A phenylalanine with an arginine directly beside it marks one side of the binding site on UPF0310 protein Mpal_1260, presenting an aromatic ring and a positive charge to a helical minibinder of 64 residues. All structures and effects on binding described here come from computational prediction, and none has been measured in the laboratory.

The target sequence is: MNIPHFWIIVASREHVMVGVKGGFAQTGHGKRSGLARMHAGDSIVYYSPKRVLGGDDPLHAFTALGTIAGEEIVQVEMTPDFKPFRRDVKYLYTGEVKIEPLIEDLHFIRNKKSWGYAFRFGLLEIEKEDFKRILQEFEKEGQTPE

The starting binder sequence is: MTEQEKQRENIEDLFLLLIILNPGKLTLEELVKKVISYMDKPDEELKEEIREIVEPLYKKYFSQ

Folding the sequences together gives this model.
């Protein structure tokens, strides 16, 4: 039996939306290793601390949710100096599900005063219960991608 | 991998993305501040670790 895993990937909303348009996920600076831990059928949700990496516009929201569509990891060239690895994703929802109302409900957040610490790895595996809690908010107000 | 190693890798990833997306535009202090500000509510220990990781990387990439 293939037991699905549930992942949070940290990226700015700008980068998340590029992936939503293209039907893919990236981790880190486009490295392969984080994607290689995933399997087809696994669930992902993006958390975006900011709208733009390096910008001054905080967001603090989960921004996209979907499933890993296949096992292949491909490398693409966006520029001569940036050749990220990607996995195909079937996105189910996009949105801006603010984290603050959820902090008390999310078990992977151990310290409420420093809740951002939970995201310090940029990629983390979470339990199904926490994923379902986030999914509930997307189901209430999420938008299906085009 | 230990939690410290995962955290170090994430900080390095953020640094690399910032310089890839902003070639030649950011100083060391700007890079440190942008990585720190990307972390939601970092404690002082994390802020210090960010500087300790970013500074040698900056010098390496910009021929220091």
């Amino acid at each position: 039996m293939n037991i699905p895993h549930f992942w949070i990937i940290v990226a700015s909303r700008e980068h998340v939306m590029v992936g939503v348009k293209g039907g893919f996920a990236q981790t880190g600076h486009g490295k392969r290793s984080g994607l290689a831990r995933m399997h087809a059928g696994d669930s992902i949700v993006y958390y975006s601390p900011k709208r733009v990496l390096g910008g001054d516009d905080p967001l603090h929201a989960f921004t996209a949710l979907g499933t890993i569509a296949g096992e292949e990891i491909v490398q693409v060239e966006m520029t001569p100096d940036f050749k990220p690895f990607r996995r195909d994703v079937k996105y189910l929802y996009t949105g801006e599900v603010k984290i603050e109302p959820l902090i008390e409900d999310l078990h992977f957040i151990r310290n409420k005063k420093s809740w951002g610490y939970a995201f310090r790895f940029g990629l983390l595996e979470i339990e199904k219960e926490d994923f379902k809690r986030i999914l509930q908010e997307f189901e209430k107000e999420g938008q299906t991608p085009e | 991998m230990t939690e410290q190693e995962k955290q170090r890798e994430n900080i390095e990833d953020l640094f690399l993305l910032l310089i890839i997306l902003n070639p030649g535009k950011l100083t060391l202090e700007e890079l440190v501040k942008k990585v720190i500000s990307y972390m939601d509510k970092p404690d002082e220990e994390l802020k210090e670790e960010i500087r300790e990781i970013v500074e040698p990387l900056y010098k390496k990439y910009f021929s220091q």

That pair is target F121 and R120, and it meets E3, K6, Q7 and N10 early in the binder's first helix. The helix continues past target H29 and K31 toward L53 and F82. From the second helix, binder Y38 lies against target P49, K50 and L53, and in the following loop binder D40 hydrogen-bonds to target Y47 and H60. Edits always refer to the binder. Each variant is made from, and compared with, the template, meaning the best design so far.

I20->Y, in the first helix, is predicted to impair binding severely. The isoleucine rests against target F82, whereas the tyrosine variant cannot be placed on the target with confidence. The larger ring may be hard to accommodate in this template, but there are no reliable new contacts to confirm that.

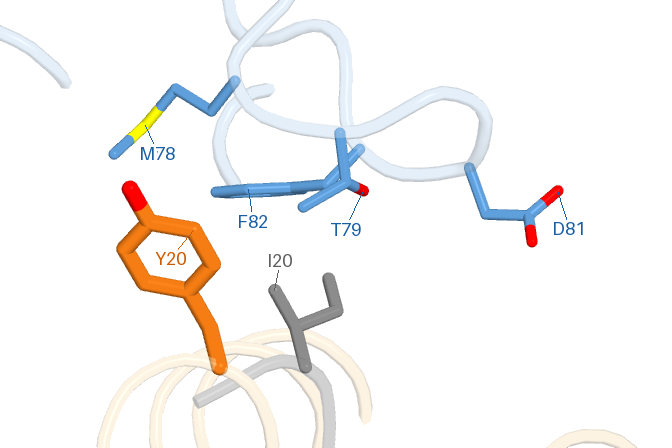
I20->Y near target M78, T79, D81 and F82, with the old side chain in gray, the new one in orange and target residues in blue. Here and below, any dashes link polar atoms that lie close in one sampled model; only those that persist from model to model count as bonds in the text.

Q7->M/D13->G/L21->F leaves computed binding about level, and the template stands. Methionine stays against target R120 and F121 without the glutamine's hydrogen bond. Glycine gives up a hydrogen bond to target H29 and a salt bridge to K31, while phenylalanine makes fuller contact with target H15. Gains and losses may cancel, or each edit may matter little.

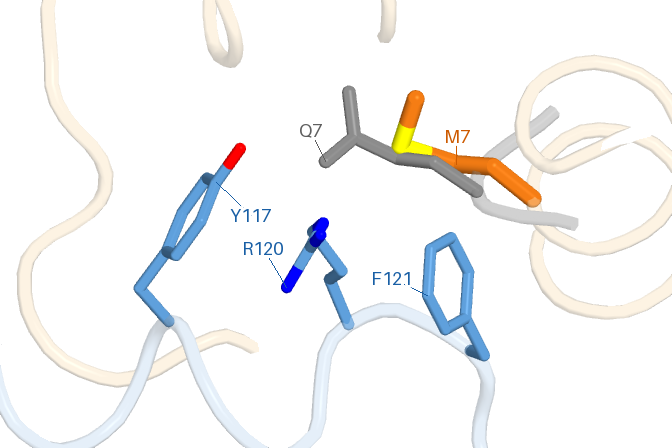
Q7->M beside target Y117, R120 and F121.

With K6->L, computed binding goes down sharply. The lysine lies against target F121 and close to the like charge of target R37, so a neutral, hydrophobic replacement looks reasonable on chemical grounds. Yet the variant has no dependable bound arrangement, and the old contacts do not explain the loss.

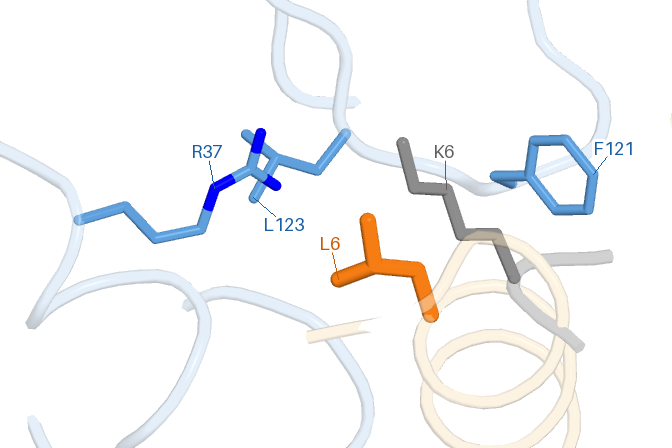
K6->L with target R37, F121 and L123.

The L16->Y variant is predicted to bind far worse. The leucine touches target H29 from the first helix, and with tyrosine in its place the binder's position becomes uncertain. An aromatic ring can pair well with histidine in general, but nothing here shows such a pairing.

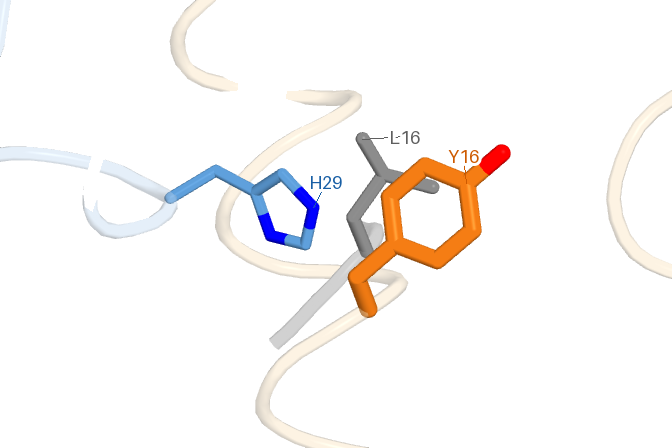
L16->Y next to target H29.

L17->V is computed to be unfavorable. The leucine spans target H29, L53 and F82, while the valine variant yields no trustworthy complex. Valine is shorter and branches near the backbone, so it plausibly reaches this surface less well and is less comfortable in a helix.

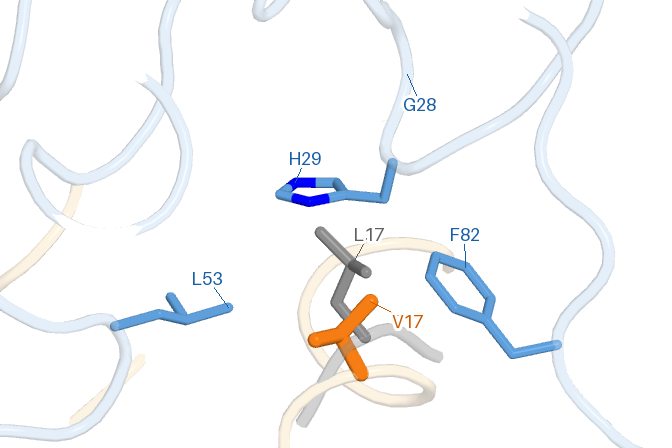
L17->V among target G28, H29, L53 and F82.

Q7->L is predicted to improve binding, and this variant becomes the template. Leucine loses the hydrogen bond to target R120 but remains against both R120 and F121. Elsewhere, binder I20 gains contact with target H29 and binder M39 with target R120, and binder K6 is no longer close to target R37. A nonpolar side chain probably suits the phenyl ring and the arginine's hydrocarbon stem. The earlier methionine came with other edits, so it is no clean comparison.

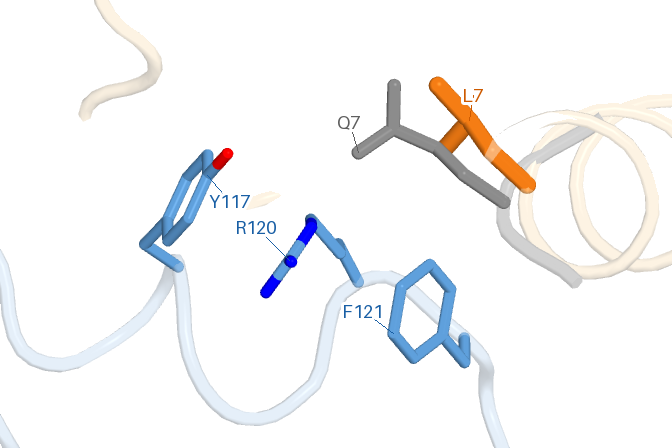
Q7->L alongside target Y117, R120 and F121.

I20->Y/M39->T/D40->L is predicted to be neutral and is not carried forward. The tyrosine hydrogen-bonds to target T79 and lies against F82. In the loop, threonine only grazes target R120 and leucine forfeits the hydrogen bonds to target Y47 and H60, while binder K41 picks up target W115. Tyrosine at binder position 20 is therefore tolerated in some settings, although this variant cannot show which difference permits it.

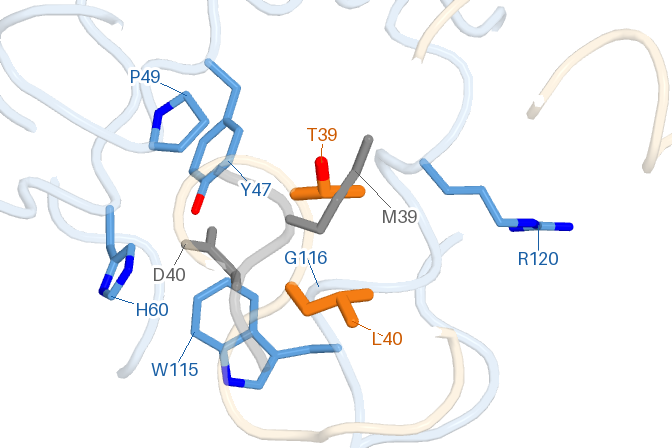
M39->T and D40->L with target Y47, H60, W115, G116 and R120.

Computed binding hardly moves with L46->Y, in the third helix. The tyrosine makes real contact with target Y117, which the leucine only brushes, and binder D13 gains a hydrogen bond to target H29. Binder I20 and M39, however, lose their recently gained contacts. The new contact brings no net benefit, and the template keeps its leucine.

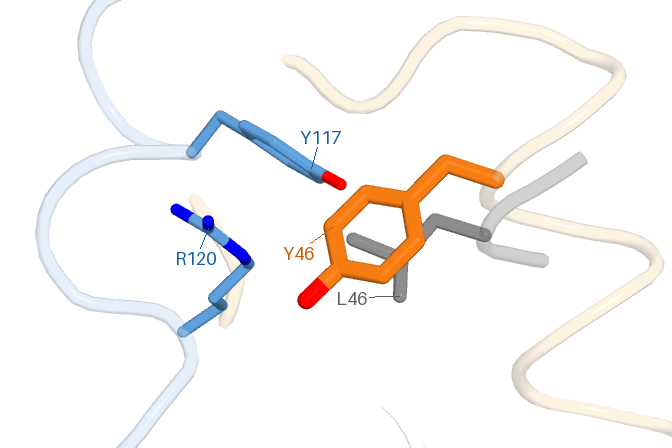
L46->Y near target Y117 and R120.

D40->L by itself is predicted to bind about as well as the template, which stays unchanged. The aspartate's hydrogen bonds to target Y47 and H60 disappear, and leucine finds no lasting partner. Those bonds seem to add little overall, perhaps because a carboxylate must shed water to form them.

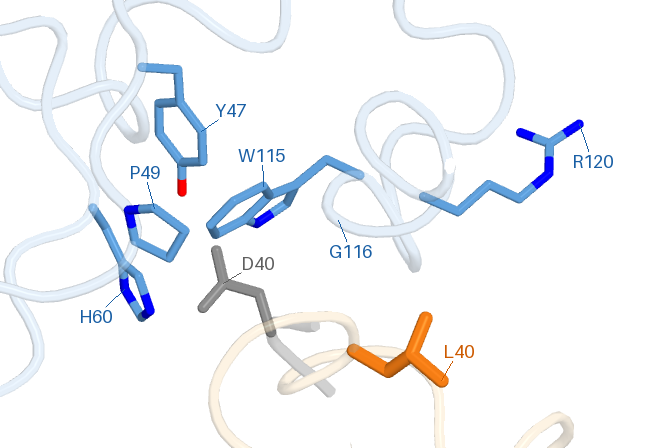
D40->L facing target Y47, P49, H60 and W115.

Y38->T is predicted to be deleterious. The tyrosine contacts target V10, P49, K50 and L53 and hydrogen-bonds to the backbone of target S12. Threonine scarcely reaches this patch, and binder I20 and L21 also lose contacts. The likely cost is leaving a largely nonpolar surface uncovered, though this edit removes the ring and the hydrogen bond together.

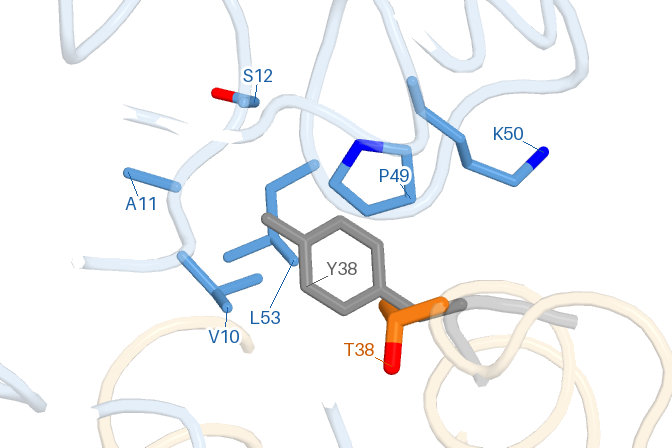
Y38->T by target V10, S12, P49, K50 and L53.

With D40->M, computed binding goes down. Methionine replaces the aspartate's hydrogen bonds with contact across target Y47, P49, H60, W115 and G116, while binder E9 loses contact with target K31 and binder I20 with target H29. Since leucine loses the same hydrogen bonds without penalty, their removal is an unlikely cause. Fitting methionine here may instead shift the first helix.

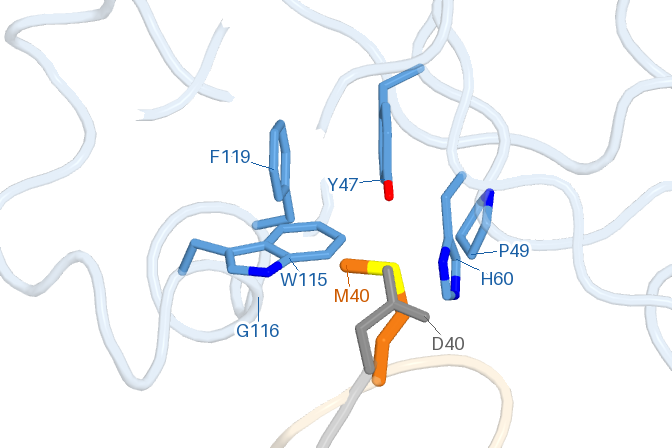
D40->M among target Y47, P49, H60, W115 and G116.

M39->R, in the same loop, is computed to be strongly unfavorable. The methionine leans on target R120, and the arginine variant has no convincing placement. Repulsion between the two positive side chains is a reasonable inference, although no reliable structure demonstrates it.

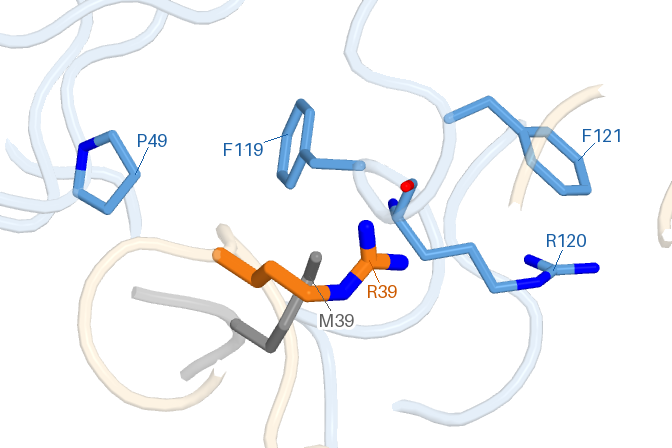
M39->R laid onto the template's pose, near target P49, F119, R120 and F121.

Computed binding goes up with N10->Y, which joins Q7->L in the template. The asparagine hydrogen-bonds to the backbone of target R120 and touches F121. Tyrosine gives up that bond and spreads over target R120, F121 and G122. The binder's loop also gains contacts with target Y47, H60 and S114, while binder I20 loses target H29 and F82. As at binder position 7, covering this patch appears to be worth more than a hydrogen bond to it.

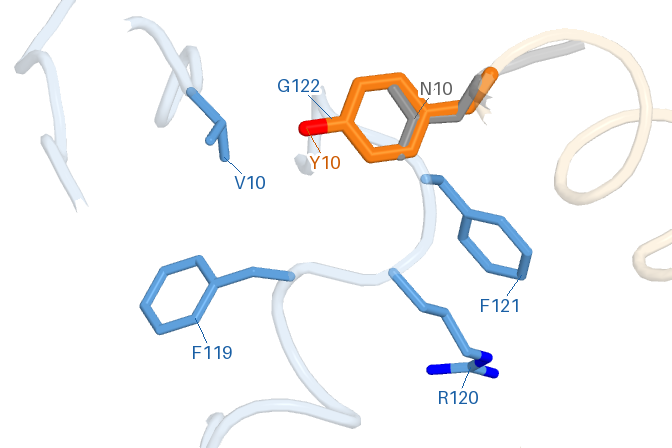
N10->Y against target V10, R120, F121 and G122.

Y38->F is predicted to be neutral on this template and is not adopted. Removing the hydroxyl ends the hydrogen bond to the backbone of target S12, but the ring keeps target P49, K50 and L53 and also touches A11 and S12. Set beside the threonine result, this suggests that the ring is the useful part of the residue.

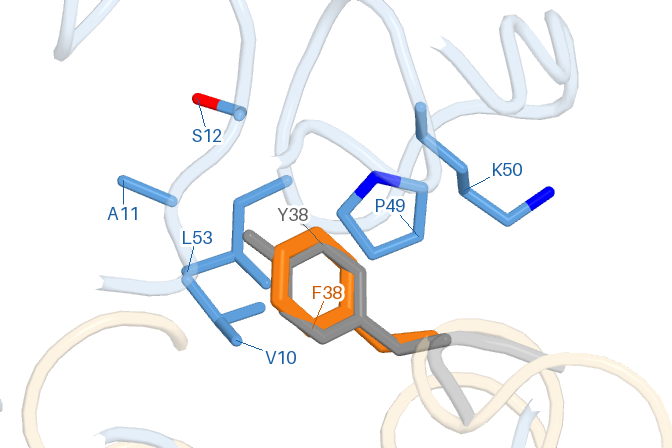
Y38->F with target A11, S12, P49, K50 and L53.

The variant D13->Y/L16->Y/I20->Y is predicted to bind better, and all three edits enter the template. Binder Y13 trades the aspartate's salt bridge with target K31 for a hydrogen bond to Q26 and contact with T27, G28 and F82. Binder Y16 reaches target H29, D81 and F82, where the leucine it replaces has no stable contact. Binder Y20 covers target M78, T79 and F82, whereas the isoleucine only skims H29.

These positions fall on successive turns of one helical face, and every new ring meets target F82. Two of the edits are very unfavorable singly on the starting design, so the rings may work as a cluster, or they may depend on the L7 and Y10 now present in the binder. No single tyrosine can take the credit.

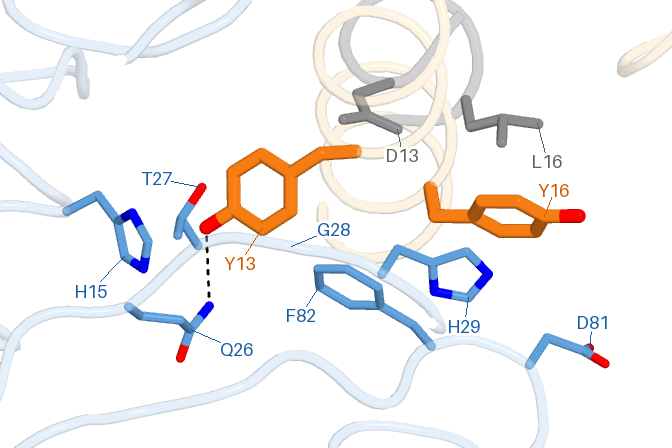
D13->Y and L16->Y near target Q26, T27, G28, H29, D81 and F82.

E9->D makes no appreciable difference to computed binding, so the glutamate stays. It hydrogen-bonds to target S33, while the shorter aspartate keeps the charge but has no consistent contact. This hydrogen bond also appears dispensable.

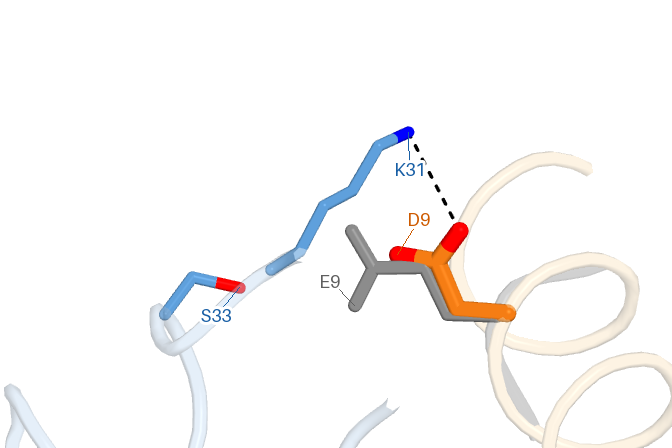
E9->D beside target K31 and S33.

Y38->F, now made on the template with the added tyrosines, is computed to be favorable and is carried forward. The local exchange is much as before: the bond to the backbone of target S12 goes, and the ring lies against A11, S12, P49, K50 and L53. This time binder L14 also gains contact with target L53. The remodelled first helix may seat the binder in a way that favors a ring without a hydroxyl, but the local contacts do not explain the different outcomes.

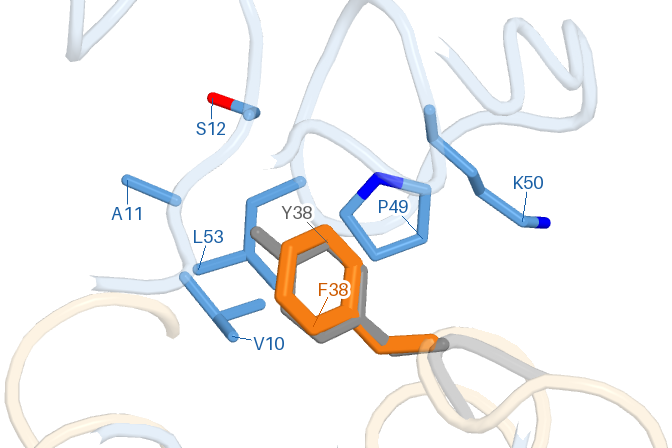
Y38->F among target V10, A11, S12, P49, K50 and L53.

L17->M is predicted to be neutral, and the template retains leucine. Both side chains touch target H15 and F82, with methionine exchanging target L53 for M78. Together with the valine result on the starting design, this suggests that the position needs nonpolar reach more than one exact shape.

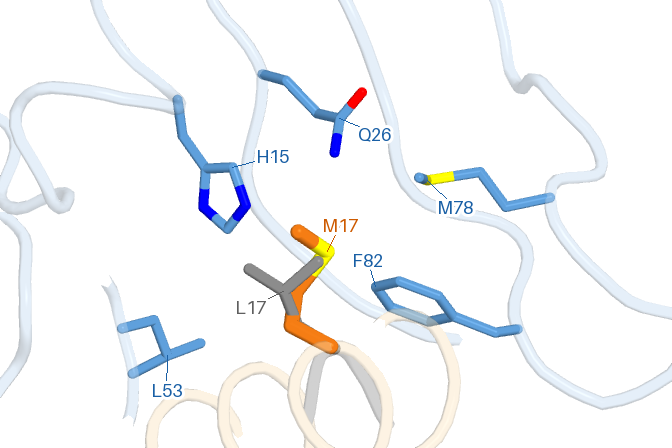
L17->M with target H15, L53, M78 and F82.

With E30->Q, in the second helix, computed binding stays about the same and the edit is not kept. Neither side chain makes sustained contact with the target, which is consistent with the charge mattering little here.

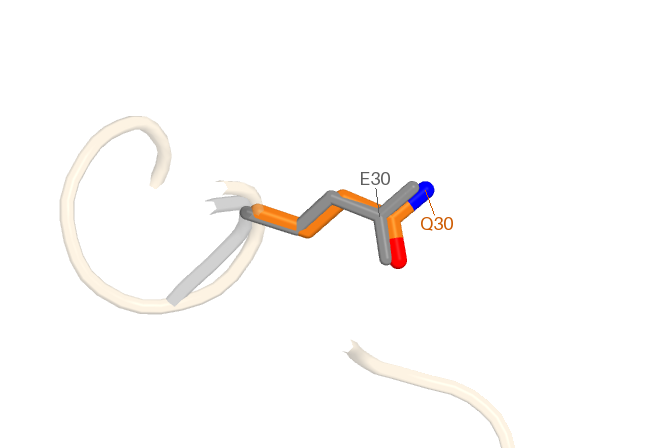
E30->Q, with no target residue close enough to be drawn.

The best design overall carries Q7->L/N10->Y/D13->Y/L16->Y/I20->Y/Y38->F. It is predicted to bind far better than the starting binder, and its interface is modelled with confidence.

Its sequence is: MTEQEKLREYIEYLFYLLIYLNPGKLTLEELVKKVISFMDKPDEELKEEIREIVEPLYKKYFSQ

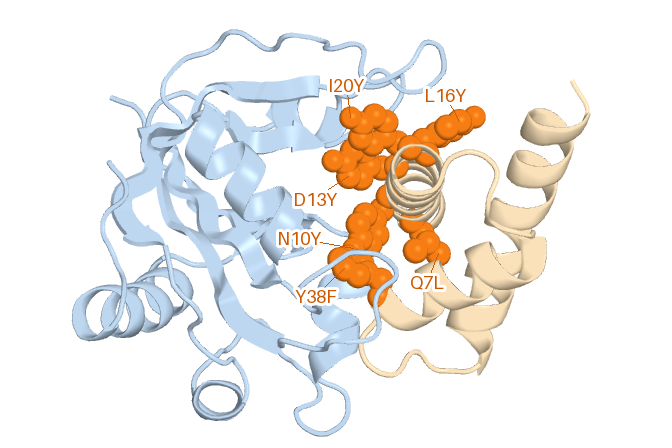
The whole final complex, with the target in pale blue, the binder in pale orange and the side chains that differ from the start as orange spheres.

The predictions favor a binder that covers three patches of this target with nonpolar and aromatic side chains. At target R120 and F121, they favor leucine at binder position 7 and tyrosine at 10, with K6 retained; binder E3 forms a salt bridge there but is untested. Around target F82, they favor tyrosines at binder positions 13, 16 and 20, introduced together, and a long nonpolar residue such as leucine or methionine at 17. Against target P49, K50 and L53, they favor an aromatic ring at binder position 38, with phenylalanine preferred once the tyrosine cluster is present. The hydrogen bonds from binder E9 and D40 appear optional.

The predictions disfavor short, branched residues at binder positions 17 and 38, leucine at 6, methionine at 40, and arginine at 39 beside target R120. They also disfavor a lone tyrosine at 16 or 20 on the starting helix, so the aromatic face around target F82 is best treated as a unit.